The target was a bacterial DUF3822 domain-containing protein.

Target sequence: MNENAPIHKIATVTLRIARNSMAFATPNETAIGGISYEPYVVKSGMSMAANLREAFLESPLLQGDFQRAQVLLDSPVLLTPLEEFNAQDAAPLFHYTFLGYENDELFNTVLPAQKAVAIYPMNKDLKLVLTDHFRDLRIMPLMQPVWSHAHKRSFVGMRKKLFAYFRGKQMDTFCFTQNRFRFANSFEISNESDAVYFLLHIWKTLGYHAQNDEMHLMGNLNNQMNLTKELKEYLKNVFVINPSAEFNRSPITQIKGIPFDMMTLYINGR

Starting minibinder sequence: SAEENLQNILDLVEELDEKFRKKAQRLIAPSRDFFDRLIEEAGGDEEKRKRLFYELVQVARQIYLMVKDEQRRS

Here is the predicted structure of the unmutated complex.
């Protein structure tokens, strides 16, 4: 841990807990990009809570002395307009939308810039492991830094933009109008054809213009060239976001294996 | 059930003013057809069929919210 940090700085570790992967990071002035980044190999025969418990025993990075943990959590997210949010209705609404999370703890995160509230579950055992190790625990949706980055990008120029973020088997597609989410949903995809079908369907539903409006692809895309080629058969403006170019070759983008959501979190200071 | 969840969305659509109600219905019906075909193509993979149906419910909800916001702004 950096013992020379100013007294008002909070020593913070970031835990990225995805559906089938885990990674840890913390600021480190001596590391490439100013961030120590440690991917953690998850054992598929164990729960994520059990994997995290083992990580606290084995991970060199987690041995540091941290005052705060921030968690990027990959779980289903229900977005509701801020003005329609009611805390008493949040659990029934979430469970109405997403089946199988009745025993999870629900979290609410206000997204003021997008005028929305994110409602999302965390496995209770996973939560207990985290609270056993950290007093100051900040949970957020994994998509939050990506949504925030795309939100700023969405209002550059006059063309409408549909965004897609790829990670593992998940594709999040979303867009904004007048600062608000216009559409936001997550799909499990098995191959590039699934992604093409979903993206074109959502494009048509939104009424976006094939020649004028823009498709923006982010994250790790297996077989990226084929996906882009298929989309370009229908859409004139398909852009794949290159993290290095997007962030003006920030050293953070040079950290091997770091996901785009973590880059956006650290570059934007969240 | 998943079928009840979809019907609840459709009931909410019925509460929209006529112009917006018709728009939501026009957008949801093709989405239902799209997902019904994907569900049929999933064959005997019952977990995938269930997931696809809940994805349809989520899309229907998003269409409802989009059209409701347009009504509010009108």
């Amino acid at each position: 841990m950096n013992e020379n940090a100013p007294i008002h700085k909070i020593a913070t570790v970031t835990l990225r807990i995805a559906r089938n992967s885990m990674a840890f990071a913390t600021p480190n002035e001596t590391a490439i990009g100013g961030i120590s980044y440690e991917p953690y190999v998850v054992k598929s025969g164990m729960s994520m809570a059990a994997n995290l418990r083992e990580a606290f025993l084995e991970s060199p990075l987690l041995q540091g002395d941290f005052q705060r943990a921030q968690v990027l959590l990959d779980s289903p997210v229900l977005l509701t307009p801020l003005e329609e949010f009611n805390a008493q209705d949040a659990a029934p609404l979430f469970h109405y939308t997403f089946l199988g999370y009745e025993n999870d703890e629900l979290f609410n995160t206000v997204l003021p810039a997008q005028k929305a509230v994110a409602i999302y579950p965390m496995n209770k055992d996973l939560k207990l492991v985290l609270t056993d190790h950290f007093r100051d625990l900040r949970i957020m949706p994994l998509m939050q830094p990506v949504w925030s980055h795309a939100h700023k990008r969405s209002f550059v120029g006059m063309r409408k933009k549909l965004f897609a973020y790829f990670r593992g088997k998940q594709m999040d597609t979303f867009c904004f109008t007048q600062n608000r989410f216009r559409f936001a949903n997550s799909f499990e995809i098995s191959n590039e054809s699934d992604a093409v079908y979903f993206l074109l369907h959502i494009w048509k539903t939104l009424g976006y213009h094939a020649q004028n409006d823009e498709m923006h692809l982010m994250g790790n895309l297996n077989n990226q060239m084929n996906l882009t080629k298929e989309l370009k058969e229908y859409l004139k403006n398909v852009f794949v976001i290159n993290p290095s170019a997007e962030f003006n070759r920030s050293p953070i983008t040079q950290i091997k294996g770091i996901p785009f959501d973590m880059m956006t979190l650290y570059i934007n200071g969240r | 059930s998943a079928e009840e969840n979809l019907q609840n969305i459709l009931d909410l659509v019925e509460e929209l003013d006529e112009k917006f109600r018709k728009k939501a219905q026009r957008l949801i019906a093709p989405s239902r057809d799209f997902f019904d075909r994907l569900i049929e193509e999933a064959g005997g993979d019952e977990e995938k069929r269930k997931r696809l149906f809940y994805e349809l419910v989520q899309v229907a909800r998003q269409i409802y919210l989009m059209v409701k916001d347009e009504q509010r702004r009108s």

All structures and binding outcomes described here were computed, not measured.

The first trial made the mutation L38W in helix 2 of the binder, where leucine rested against target F198. This was predicted to impair binding severely, and the starting design was kept. The variant could not be placed reliably on the target, so its contacts were unknown, but tryptophan may have been too bulky for the space beside F198.

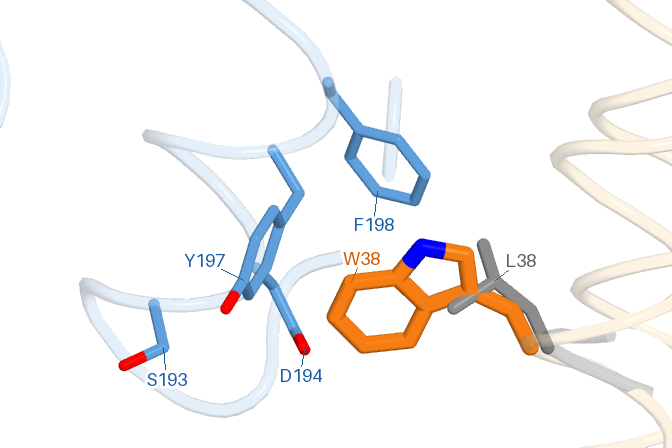
L38W near target S193, D194, Y197 and F198, with the old side chain in gray, the new one in orange and target residues in blue. Dashes in these pictures mark polar contacts in a single prediction; the text goes by what most predictions agree on, which may be fewer bonds.

Trial 2 tested L65K in binder helix 3, at a leucine that only grazed target L79 and E84. A large impairment of binding was predicted, and leucine stayed. No dependable model of the complex emerged. Despite its light contacts, the position may be partly enclosed, making it costly to strip water from a charged lysine.

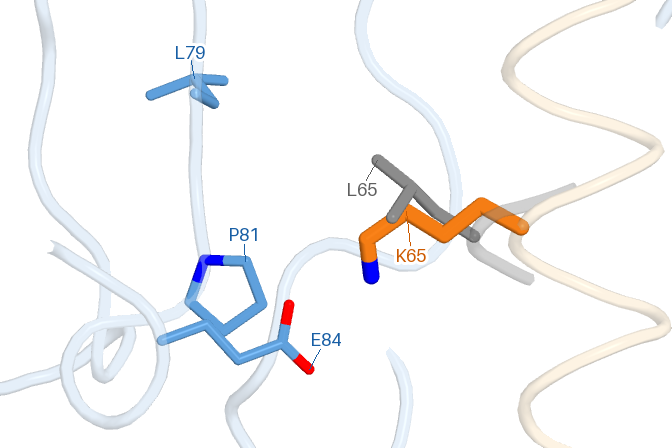
L65K with target L79, P81 and E84.

In trial 3, R72I replaced an arginine near the end of binder helix 3 that lay close to another positive residue, target R180. The mutation was predicted to improve binding and was carried forward. The isoleucine packed against target E84, and relief of charge repulsion was a plausible reason for the gain. Distant contacts shifted too: binder E4 met target L99, binder N5 moved a hydrogen bond from the backbone of target Y96 to those of T97 and L99, and binder L38 lost its packing with target F198.

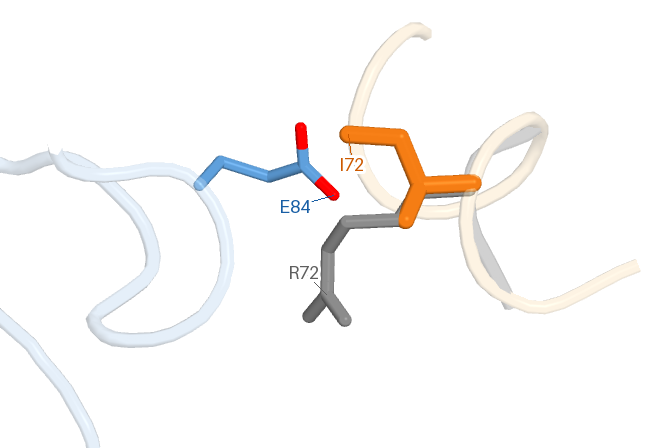
R72I beside target E84, with the old binder laid onto the new pose.

Trial 4 introduced S31Q into binder helix 2, where serine formed a hydrogen bond with target H201. Relative to the best design so far, it was predicted to impair binding greatly, and it was dropped. The bound arrangement became uncertain. Glutamine can also form hydrogen bonds, but was probably too long for a spacing that suited serine.

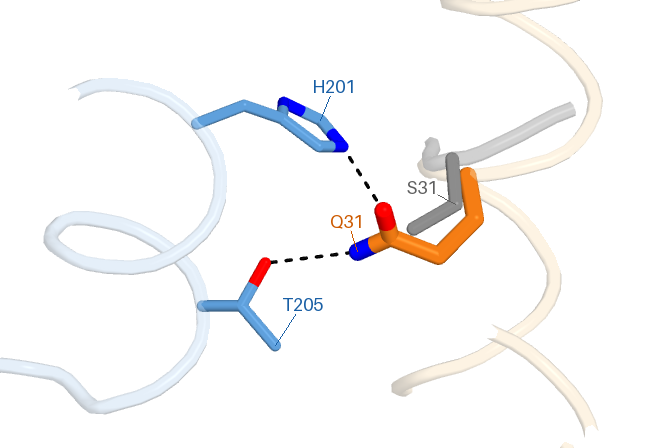
S31Q with target H201 and T205.

Trial 5 examined R61P in binder helix 3. In the best design so far, this arginine lay against target T97 and F98 and hydrogen-bonded to the T97 backbone. Predicted binding was badly impaired, so the mutation was not kept. The variant had no convincing placement on the target. Proline lacks the backbone hydrogen that a helix needs, and likely distorted this one at the interface.

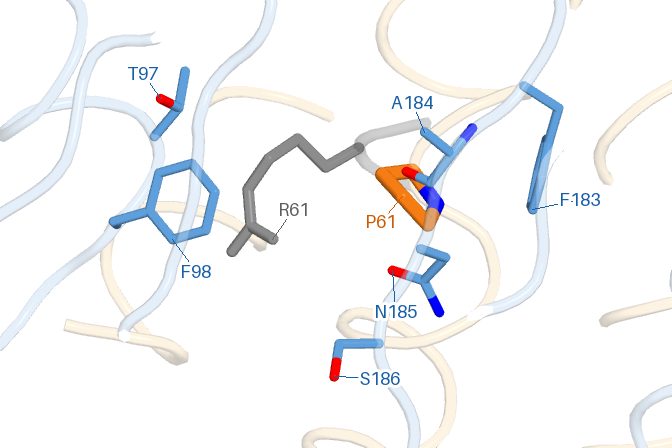
The R61P variant laid onto the earlier design's pose, near target T97, F98 and F183 to S186.

The mutation in trial 6, R73M, removed a helix 3 arginine that formed a salt bridge with target E83 while lying against the like-charged target R180. It was predicted to impair binding sharply, and arginine was retained. Methionine only brushed R180 and could not pair with E83, suggesting that the salt bridge had outweighed the repulsion. Binder E4 and N5 also lost the contacts gained in trial 3, though N5 recovered its bond to the backbone of target Y96.

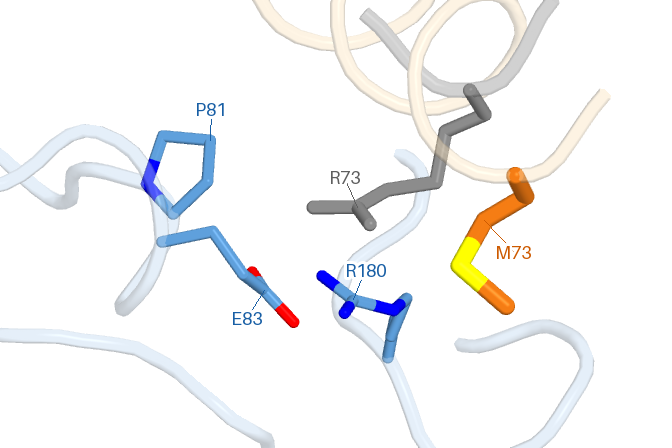
R73M with target P81, E83 and R180.

Trial 7 returned to binder position 61 with R61M, again replacing the arginine that touched target T97 and F98 and bonded to the T97 backbone. An improvement in binding was predicted, making R61M/R72I the best design so far. Methionine settled against target Y96 and T97, while binder N5 packed against Y96 and shifted its hydrogen bonds to the backbones of target H95 and Y96. Taken with R61P, this suggested that the arginine was dispensable provided its replacement supported the helix and fitted this largely nonpolar patch.

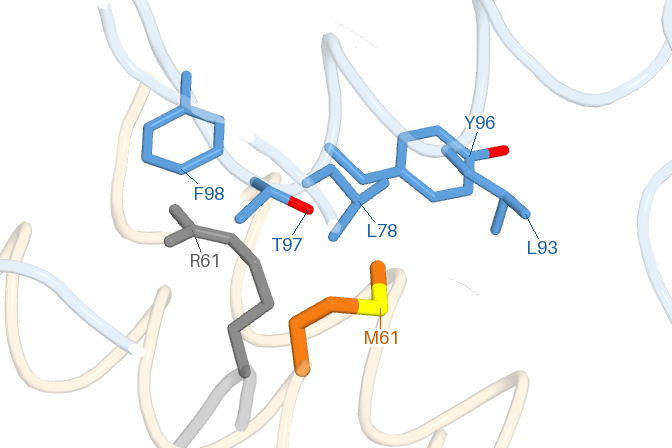
R61M among target L78, L93, Y96, T97 and F98.

In trial 8, Q58N shortened a side chain in binder helix 3 that rested on target T97 and F98. The change was predicted to impair binding and was set aside. Asparagine still reached both residues, and a few contacts formed elsewhere, but binder N5 lost its contacts with target H95 and L99, and binder L12 left target Y96. The shorter side chain may have altered how the binder sat, at the expense of helix 1.

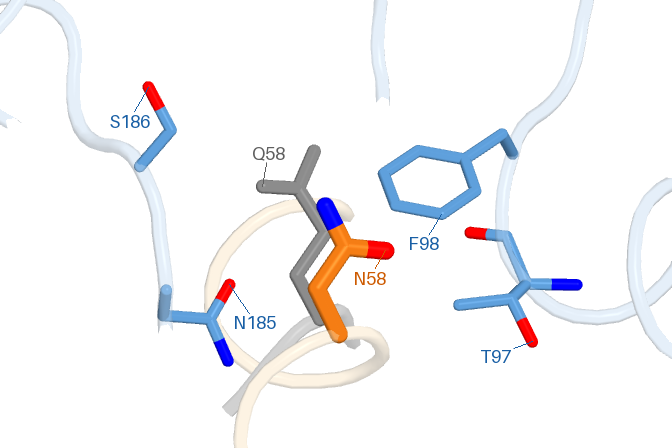
Q58N with target T97, F98, N185 and S186.

Trial 9 placed N8M in binder helix 1, where asparagine lay against target Y96. The prediction was for impaired binding, so asparagine remained. Methionine kept the Y96 contact and binder L27 reached target T205, but binder N5 and L12 suffered the same losses as in trial 8. The longer side chain gained no new partner and perhaps displaced its neighbors.

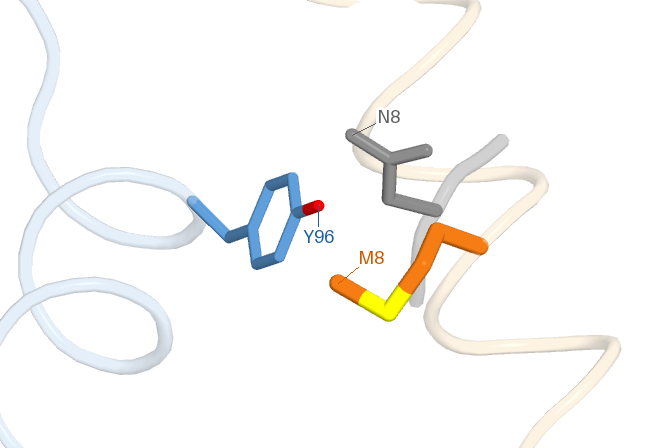
N8M beside target Y96.

Trial 10 tested I63R at a helix 3 isoleucine in contact with target T205. Binding was predicted to be heavily impaired, and the mutation was discarded. There was no trustworthy complex from which to read new contacts. A long, charged arginine was presumably a poor match for a site that accommodated a compact hydrophobic residue.

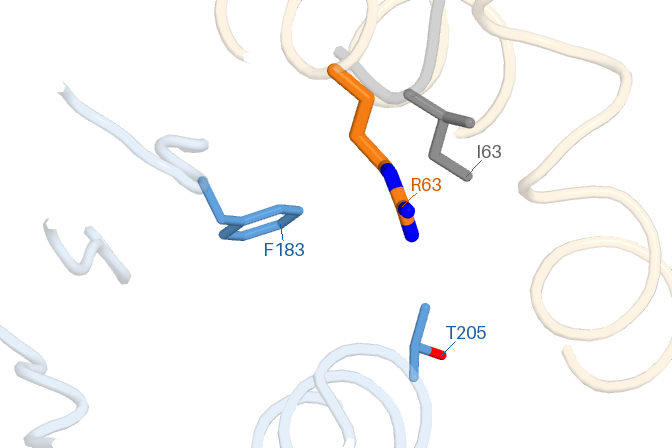
I63R with target F183 and T205.

In trial 11, S1L changed the loop residue at the binder's N terminus, which made only glancing contact with target L99. Predicted binding was essentially unchanged, and the best design so far was kept. Leucine found no stable partner, consistent with a terminus that contributed little directly. Elsewhere, binder L65 traded contact with target L78 for P81.

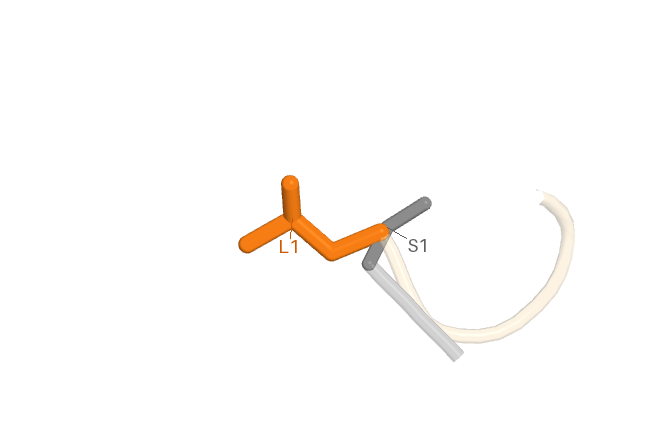
S1L, with no target residue close enough to be drawn.

Trial 12 made S1M at the same serine on the fringe of target L99. This mutation was predicted to impair binding severely and was not adopted. The binder's position on the target could no longer be modelled with confidence. The contacts did not explain the result, particularly as the similarly hydrophobic leucine had been tolerated.

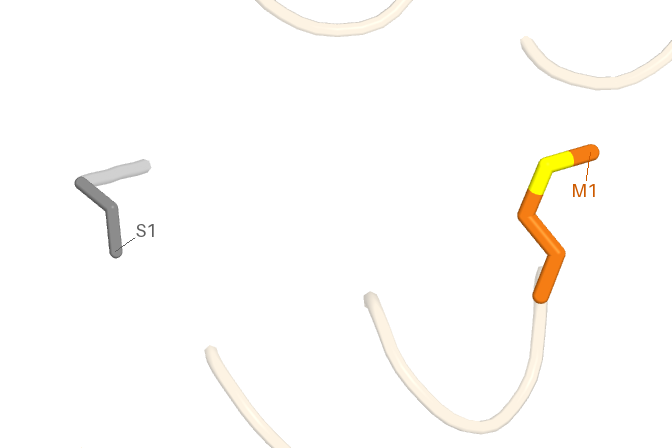
The S1M variant laid onto the earlier design's pose, with no target residue near enough to show.

In trial 13, P30D replaced a proline in binder helix 2 that scarcely reached target H201. It was predicted to improve binding and joined R61M/R72I in the best design so far. Aspartate made equally little contact with H201. However, binder L27 now packed against target T205 and binder E70 formed a salt bridge with target R182, although binder K23 came near that same positive charge and binder L65 left target L78. The benefit was probably indirect, with removal of the proline letting helix 2 take a more regular shape.

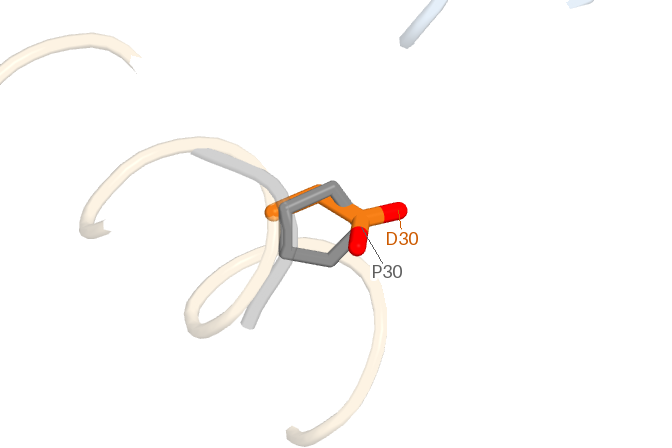
P30D, with no target residue within drawing distance.

Trial 14 introduced R51N into binder helix 3, where arginine lay against target E188 and formed a salt bridge with it. No appreciable change in binding was predicted, and arginine was kept. Asparagine retained only a faint contact with E188. The salt bridge therefore seemed to add little, perhaps because it was exposed to water.

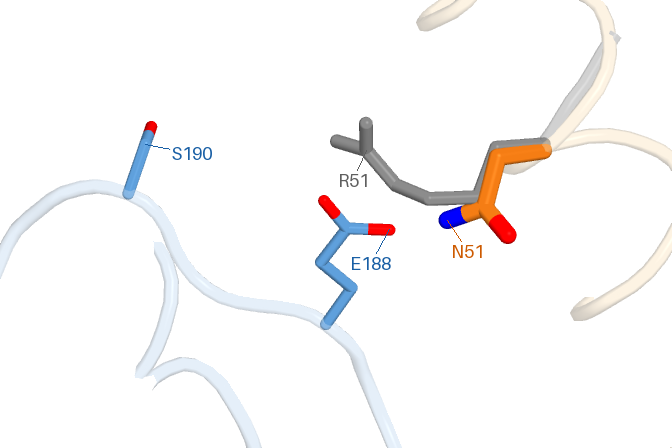
R51N with target E188 and S190.

The best design overall carried P30D/R61M/R72I. Together these mutations were predicted to improve binding greatly over the start, and the interface was modelled with confidence.

Final sequence: SAEENLQNILDLVEELDEKFRKKAQRLIADSRDFFDRLIEEAGGDEEKRKRLFYELVQVAMQIYLMVKDEQIRS

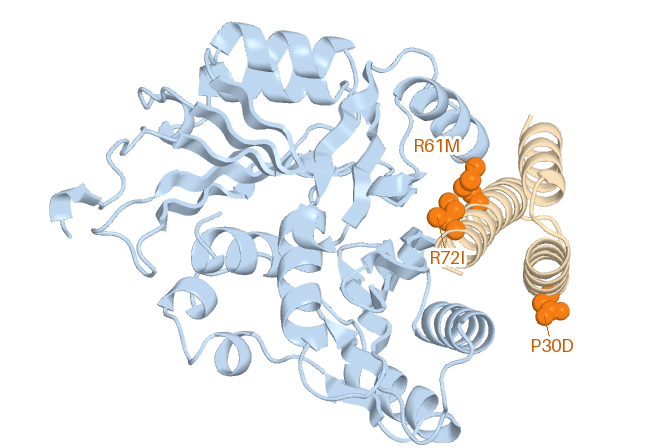
The final complex, with the target in pale blue, the binder in pale orange and the side chains that differ from the start as orange spheres.

The predictions favored a binder that covered two aromatic patches on the target with closely fitting side chains. At one, hydrophobic binder residues F34, F35, L38 and L52 gathered around target F198, with binder V59 on target F187, binder L27 and I63 on target T205, and the small, polar binder S31 bonded to target H201. At the other, target L93 and H95 to L99 were met by binder N5, N8, L12, Y54, Q58 and M61. Here methionine was preferred to arginine at 61, glutamine to asparagine at 58, and asparagine to methionine at 8.

Near the binder's C terminus, the favored arrangement was an uncharged isoleucine at 72 and an arginine at 73 paired with target E83, alongside acidic binder D69 and E70 paired with target R180 and R182. The salt bridge from binder position 51 appeared optional. The predictions disfavored proline at helical binder positions 30 and 61, extra bulk at 31 and 38, positive charge at 63 and 65, and, for unclear reasons, methionine at position 1.